Redesigning a minibinder against a GntR-type protein

The target was an HTH gntR-type domain-containing protein from Paenibacillaceae.

Target sequence: MSNLKNVSRNNPVPLYFQVSQIIENEVKAGTFKPGDLFSTEEELQQRFNVSRSTIRKAIDDLKQRGWLIQQVGKGTFVGSYHLSKTKSHLLSLTEELREKGIEPGTKYIHVTTESPSKEVAEQLHYDKEVHVIKRVRTADGVPFVYITQYLPGFFQVKDEEVGESVYKFLERTNGLHLDESIHVVGAAPADKEVAEALQVKEGDPVVTFTRTTFDQNGRTVIYEKGFGKAGVYEYRLKVTR

Starting binder sequence: MERMTFDDMAKVAQYLFYQKEDAERLAALGKLTRSDLSEEEKIEEIMSLLREAFEEEGEEEEFEKLKKYLGV

Predicted starting complex, target first:
Amino acid sequence: MSNLKNVSRNNPVPLYFQVSQIIENEVKAGTFKPGDLFSTEEELQQRFNVSRSTIRKAIDDLKQRGWLIQQVGKGTFVGSYHLSKTKSHLLSLTEELREKGIEPGTKYIHVTTESPSKEVAEQLHYDKEVHVIKRVRTADGVPFVYITQYLPGFFQVKDEEVGESVYKFLERTNGLHLDESIHVVGAAPADKEVAEALQVKEGDPVVTFTRTTFDQNGRTVIYEKGFGKAGVYEYRLKVTR
Amino acid sequence: MERMTFDDMAKVAQYLFYQKEDAERLAALGKLTRSDLSEEEKIEEIMSLLREAFEEEGEEEEFEKLKKYLGV
């Protein structure tokens, strides 16, 4: 049973983080079942005796990390992403391609540092300069993924050392263990930049994805936005019942 | 207040080191979390990491408040 059932004031840990941690631990302990309608903001304000803005911030954090899901017009629900027995793991594209006998590669790597967009800053919970890693991955020399990866600028990142996997690089050089991620997959027509990167026609269908990756302690470390060439990029899951 | 588990303390420490942009202590925390040390040994080490981080910034009073929050 968690020792954190209510917030404690007069310490350097923000109230919204405390609320978020308490709720996360309650979901993990099975206090709430996936798909249950979660408490209202008003109920949470009364429970924790904190401001509405604190509760909204905590809920936003929990939603970003997949513990809660908001459905427009229906409310906020306990998410199922962390409670399913999905056999997904952080996939190294390199490892997957080699298992299929396909030679993986990278067309280019471009590493810059810049101020993040509002979206990137919100996803990373970090509004100072970020590293931006752009790469085009290849399968037997043919482009199939165009990806942009964002991480906080205080991490040590060097172009020549990133290699084929930013995940392995960070784990090797920055002491991180990148256990969990949230993937959002969709589809869209390729714009000009994507079409050039993937060697397809502007307007051709592409797979879209975002990926938010957490370290071993649940803090967001990497936010990724990418495009996969239709018919080549496969997103496969093994689900057990 | 009861003492937190190491896992809960690690989440707090990760948040604080991230806010301090302390890449070296984030790395040390990661190694500590994956180590085969006992729960008590891990708690001793994480408190040492936290103390060092706060003392380097002259925040000794804030560290004492943190200890109370963690239940140490």

All structures and effects here came from computer predictions of the interface, not from measurements.

The first candidate changed the binder with V12L, T33Y, R34Y and L66V. V12 grazed target V13, F17 and Q21, L66 rested on target P12, and the other two had no steady partner. Predicted affinity fell. The new L12 pressed against target V13 and F17, and Y34 reached target E171 and R172, but binder K65 lost its hydrogen bond to target N10, a possible part of the cost.

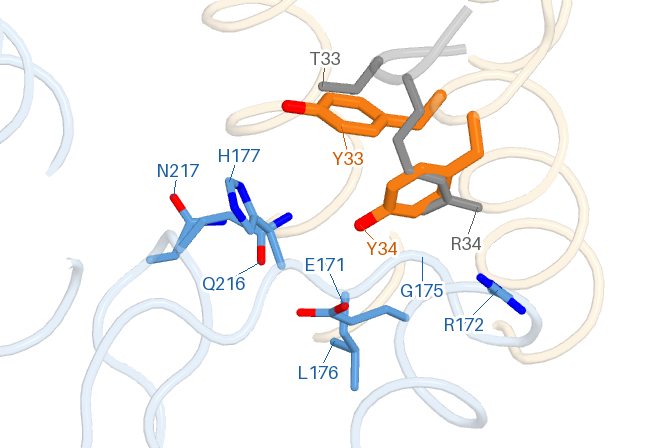
R34Y and T33Y near target E171, R172 and N217, with old side chains gray, new ones orange and target residues blue. Dashes in these pictures mark polar contacts in a single prediction; the description keeps to bonds found in a majority of the models.

Next came L29N alone, replacing a helix 2 leucine that had no steady contact with the target. This was expected to hurt badly. The binder could no longer be placed reliably, perhaps because the polar asparagine disturbed hydrophobic packing within its own fold.

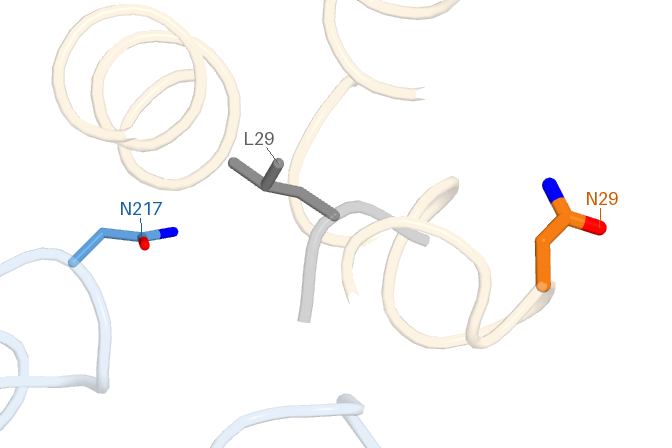
L29N near target N217, overlaid on the earlier design's pose.

M4Y, L29A, L66M and Y69S followed. M4 and L29 lacked steady partners, while in helix 4, L66 met target P12 and Y69 lay across target S8, N11, V13 and Q18. Predicted affinity dropped steeply, leaving the binding position uncertain. Shrinking L29 or Y69 could have been responsible, though neither was isolated.

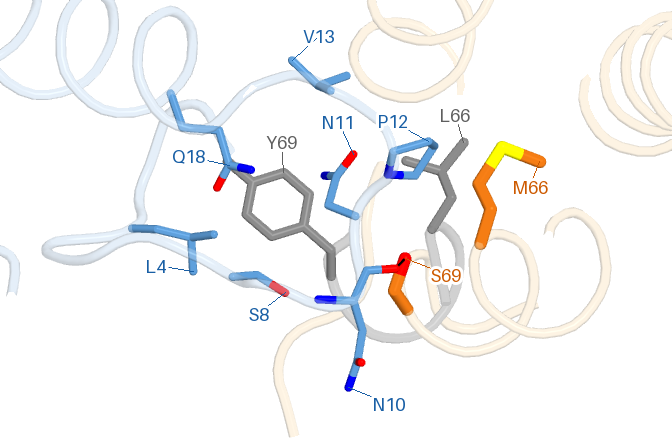
Y69S and L66M beside target N11, P12, V13 and Q18.

Another candidate combined Q19E, E21W, L66W and Y69W. Alongside the two helix 4 contacts, this altered Q19, hydrogen-bonded to target R219, and loop residue E21, salt-bridged to target K128. The set was expected to hurt. No dependable complex emerged, and three bulky tryptophans may have been hard to accommodate.

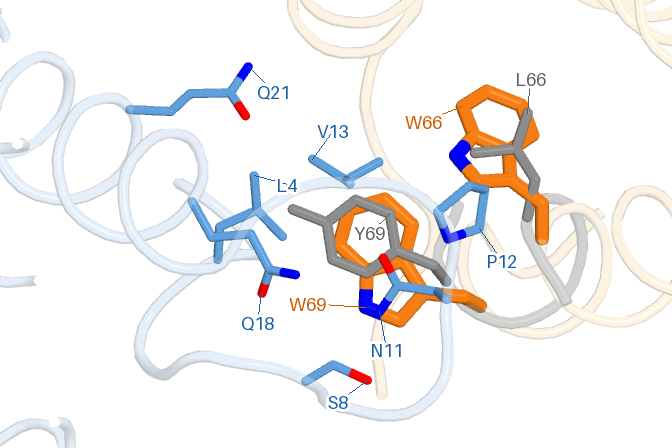
Y69W and L66W near target P12, V13 and Q18, overlaid on the earlier pose.

Q14K, E62D and L66N came together. In helix 1, Q14 hydrogen-bonded to target D215, while E62 brushed target P12 beside L66. Predicted affinity fell sharply, and the placement was unclear. Lysine might have been repelled by nearby target R219, or asparagine might have suited the nonpolar proline ring poorly.

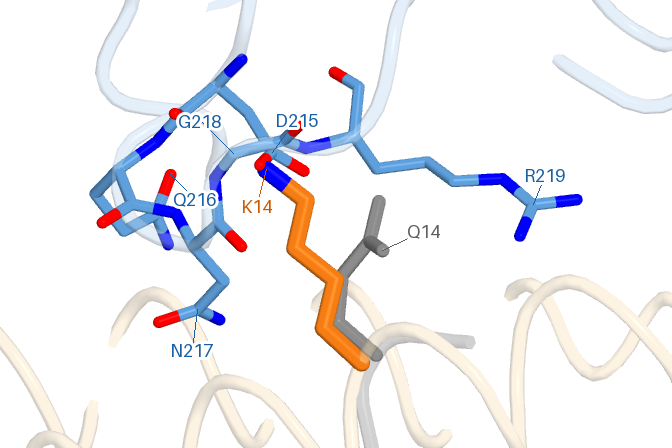
Q14K near target D215 and R219, overlaid on the earlier pose.

Y18E replaced a helix 1 tyrosine that leaned on target F154 and R219 and hydrogen-bonded to the target's T220 backbone. Predicted affinity was about unchanged, so the starting sequence remained the working design. Glutamate still touched target F154 and formed a salt bridge with target R219, which lost its bond to binder Q19. The new charge pair plausibly offset the lost hydrogen bonds.

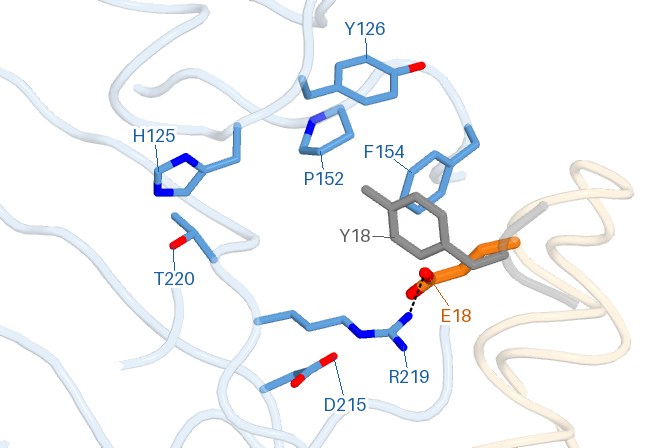
Y18E among target F154, R219 and T220.

The next candidate carried R34L, K65L and Y69R. R34 had no steady partner, K65 touched target N11 and hydrogen-bonded to target N10, and Y69 covered the patch around target V13. Together these were expected to hurt. Arginine made hydrogen bonds to target S8, Q18 and the N3 and N6 backbone, but the V13 contact and the N10 bond disappeared. Polar bonds compete with water, so the new ones may not have repaid those losses.

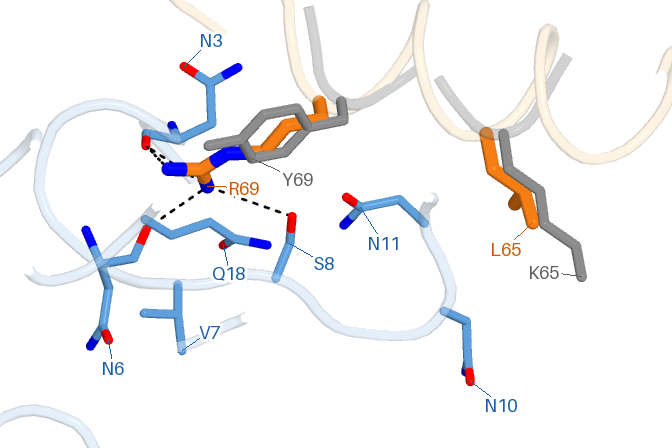
Y69R and K65L beside target S8, N10, N11 and Q18.

Y18E returned with L16Y, E21I and R34S. Y18 and E21 both lay against target F154, with E21 also paired to target K128; L16 only skimmed target P12, and R34 was unengaged. Predicted affinity declined, with no trustworthy arrangement to inspect. Since Y18E alone had been neutral, the other changes or their combination were probably responsible.

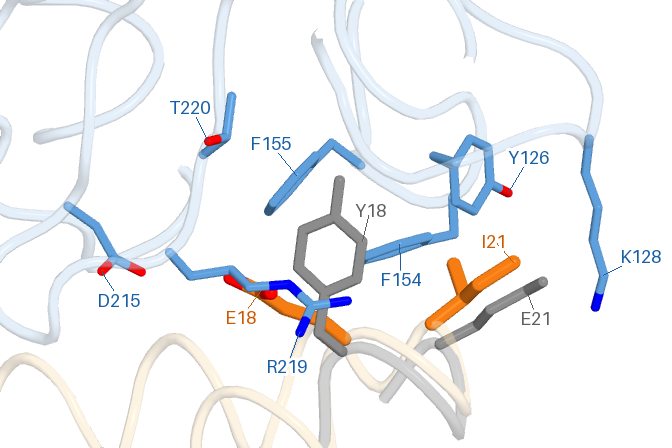
Y18E and E21I near target K128, F154 and R219, overlaid on the earlier pose.

Q14S shortened the helix 1 side chain that hydrogen-bonded to target D215. Predicted affinity rose, and this became the working design. Serine kept the bond, while in helix 2, binder A27 reached target G175 and binder T33 bonded to target N217. Binder Q19 lost its bond to target R219. The smaller residue apparently let the binder settle closer.

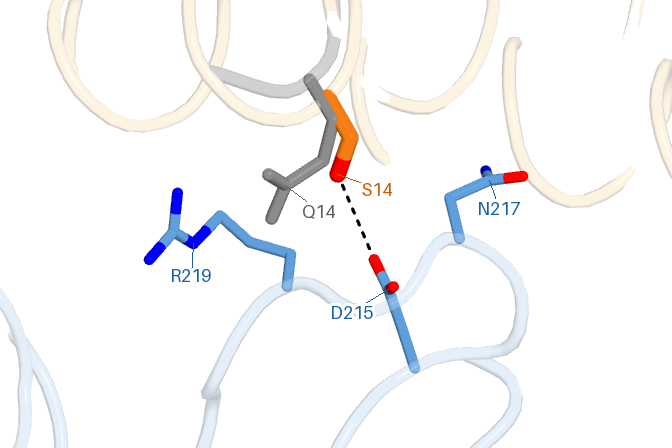
Q14S beside target D215, N217 and R219.

On that background, Q19R, E21Q, D22N and A23P rewrote the turn between helices 1 and 2. Q19 bonded to the target's H125 backbone, E21 paired with target K128, D22 grazed target F154, and A23 sat against target F154 and F155. Predicted affinity held about level, and the changes were not kept. Position 19 lost contact and the salt bridge vanished, but binder Q21 hydrogen-bonded to target Y126, possibly compensating, while proline preserved alanine's contacts.

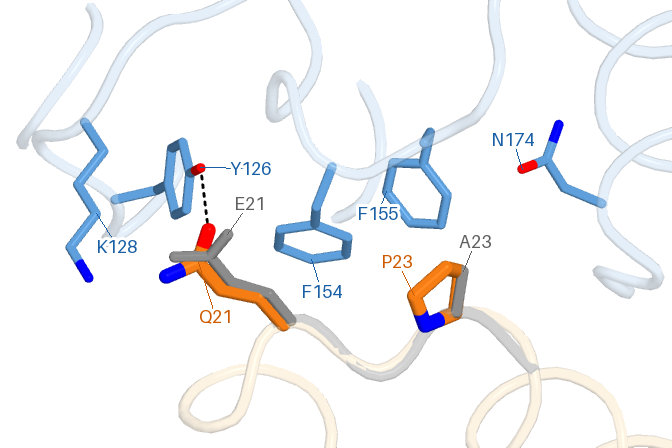
E21Q and A23P near target Y126, K128, F154 and F155.

A10L, Y15D and E62F were tried next. Y15 in helix 1 rested against target P14 and F17, whereas A10 only brushed target N217, and E62 target N11 and P12. The combination was expected to hurt greatly and gave no reliable placement. Putting a charge in place of an aromatic ring on a hydrophobic patch seemed the likeliest cause.

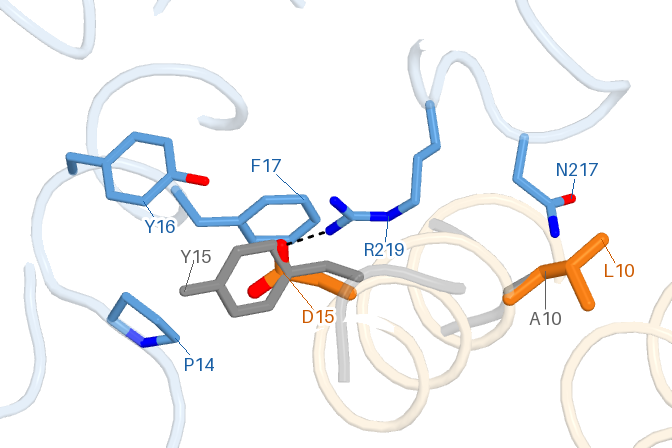
Y15D and A10L near target P14, F17 and N217.

Another candidate joined Y18E, E21M, T33Y and R34H. By now Y18 touched target Y126, P152, F154 and R219 and bonded to the target backbone at L124 and T220. E21 paired with target K128, T33 bonded to target N217, and R34 met target H177. Predicted affinity plunged, and the complex was poorly defined. Disturbing so many contacts at once may have left too little to hold it.

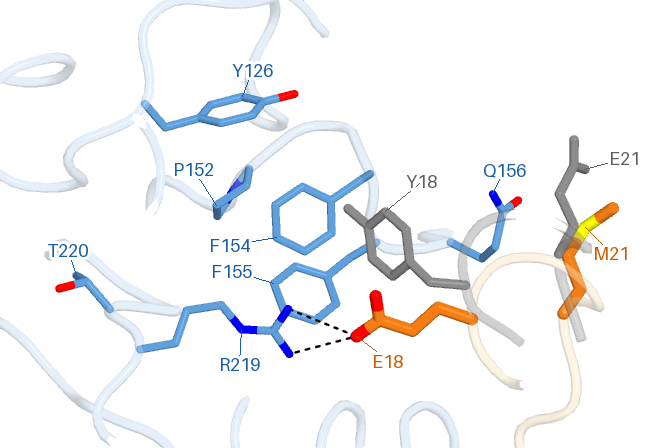
Y18E and E21M among target Y126, F154 and R219.

V12H, Y18L and Y69M altered the valine against target F17 and the tyrosines around target F154 and V13. A large fall in predicted affinity followed, without a clear binding position. Leucine and methionine remained hydrophobic but may have been poor substitutes for flat rings, and the more polar histidine could also have contributed.

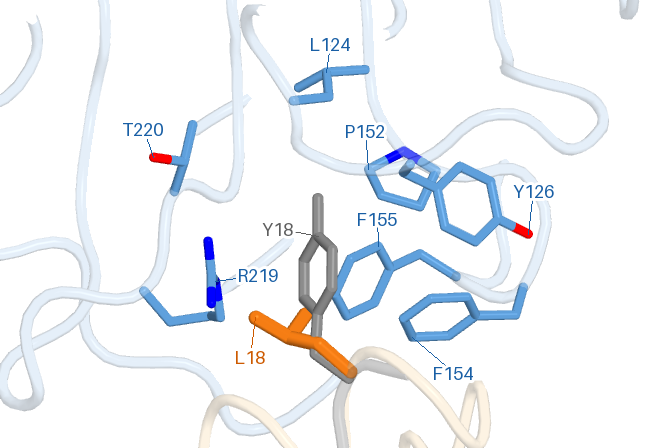
Y18L near target Y126, F154 and T220, overlaid on the earlier pose.

L26I, A27S and T33Q all lay in helix 2, where L26 touched target F154 and F155, A27 met target G175, and T33 engaged target Q216 and N217. These were expected to help, and all entered the working design. Glutamine hydrogen-bonded to both target Q216 and N217, serine met target N174, and isoleucine stayed on target F154. Binder Y18 traded target L124 and Y126 for F155 and took over the bond to target D215 from binder S14. Glutamine's longer reach may have suited this polar loop, but its share was not isolated.

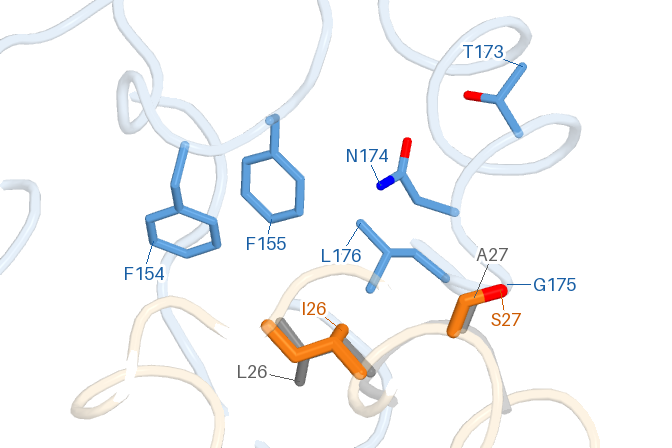
L26I and A27S beside target F154, F155, N174 and G175.

Then came T5S, D8N, L16R and E40D. D8 in helix 1 hydrogen-bonded to target N25, L16 grazed target P12, and T5 and E40 had no steady partners. Predicted affinity rose, and all four were carried forward. Binder S5 and N8 only brushed the target's N-terminus, the N25 bond faded, and R16 and D40 were unengaged. Binder Y69 gained target L4, but the contacts did not clearly explain the improvement.

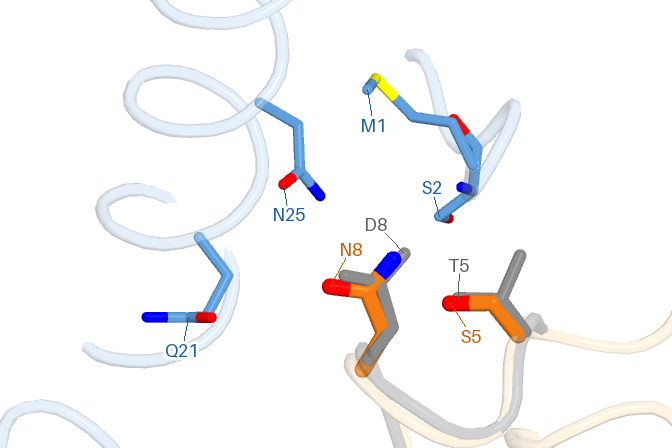
D8N and T5S near target M1, S2, Q21 and N25.

E21N, L29A, G30S and L66D followed. E21 held its salt bridge to target K128 and L66 rested on target P12, while L29 and G30 skimmed target N217 and Q216, respectively. This set was expected to hurt severely, and no firm placement emerged. Removing glutamate's charge, trimming L29 and putting an acid against proline were all plausible causes.

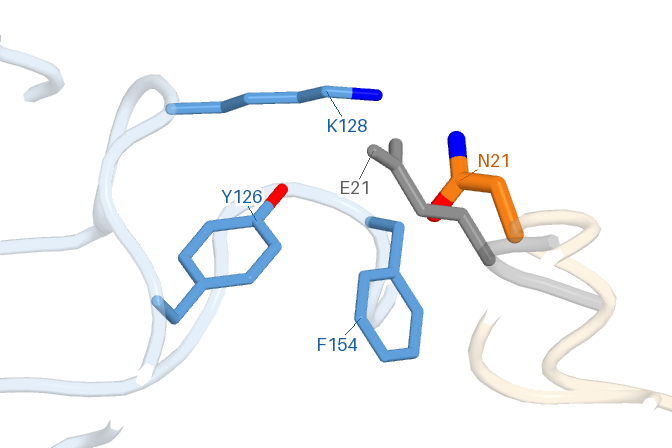
E21N near target Y126, K128 and F154, overlaid on the earlier pose.

N8T, A10S and Y69N were combined next. N8 and A10 made only glancing contacts, whereas Y69 spanned target L4, S8, N11, V13 and Q18. Predicted affinity went down. The binder shifted, threonine met target F17, and binder K11 lost its salt bridge to target E24. Asparagine scarcely reached target P12 and V13, suggesting that the tyrosine had helped anchor this end.

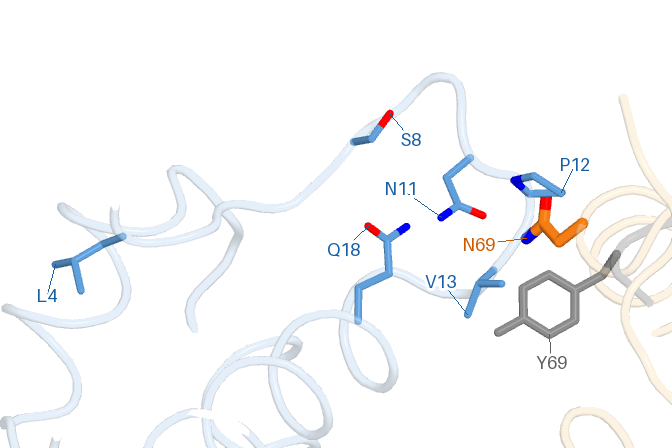
Y69N beside target L4, P12, V13 and Q18.

A further candidate made the changes A10I, E62K and K65Q. A10 grazed target N217, E62 grazed target P12, and K65 lay along target N10 and N11. The changes were expected to hurt. Lysine settled against target P12 and glutamine bonded to target N10 but left N11, while binder K11 lost target N217. These mixed exchanges offered no clear explanation.

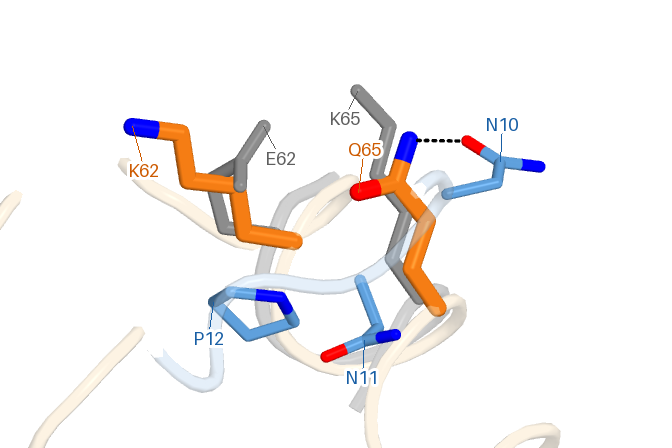
K65Q and E62K beside target N10, N11 and P12.

The best design overall carried T5S, D8N, Q14S, L16R, L26I, A27S, T33Q and E40D. Its interface was modelled confidently, and its predicted affinity was far above the start's.

Final binder sequence: MERMSFDNMAKVASYRFYQKEDAERISALGKLQRSDLSEDEKIEEIMSLLREAFEEEGEEEEFEKLKKYLGV

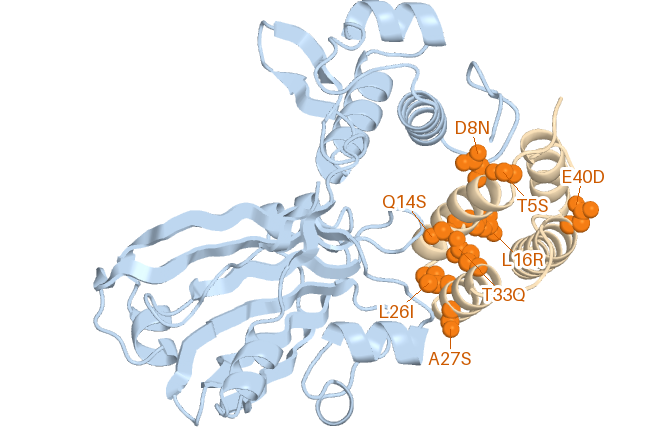
The whole final complex, with the target pale blue, the binder pale orange and side chains that differ from the start as orange spheres.

For this target, the predictions favored aromatic and hydrophobic anchors: binder Y15 on target P14, Y16 and F17; binder Y18 and I26 on target F154; binder F54 and L66 on target P12; and binder Y69 across target L4, V13 and Q18. Glutamate was tolerated at position 18 as a lone change to the starting design.

Around those anchors, they favored a small polar serine at position 14, the only gain traced to a single change. The best design also had hydrogen-bonding residues at 33 and 34 for target Q216, N217 and H177, a lysine at 65 along target N10 and N11, and salt bridges from binder K11 to target E24 and binder E21 to target K128, although glutamine at 21 was tolerated in one combination.

The predictions argued against replacing binder L29 with a polar residue, despite its minimal contact with the target. Every candidate that replaced Y15, L66 or Y69 also lost predicted affinity, though always alongside other changes. Overall, they favored keeping those anchors and making modest adjustments around them.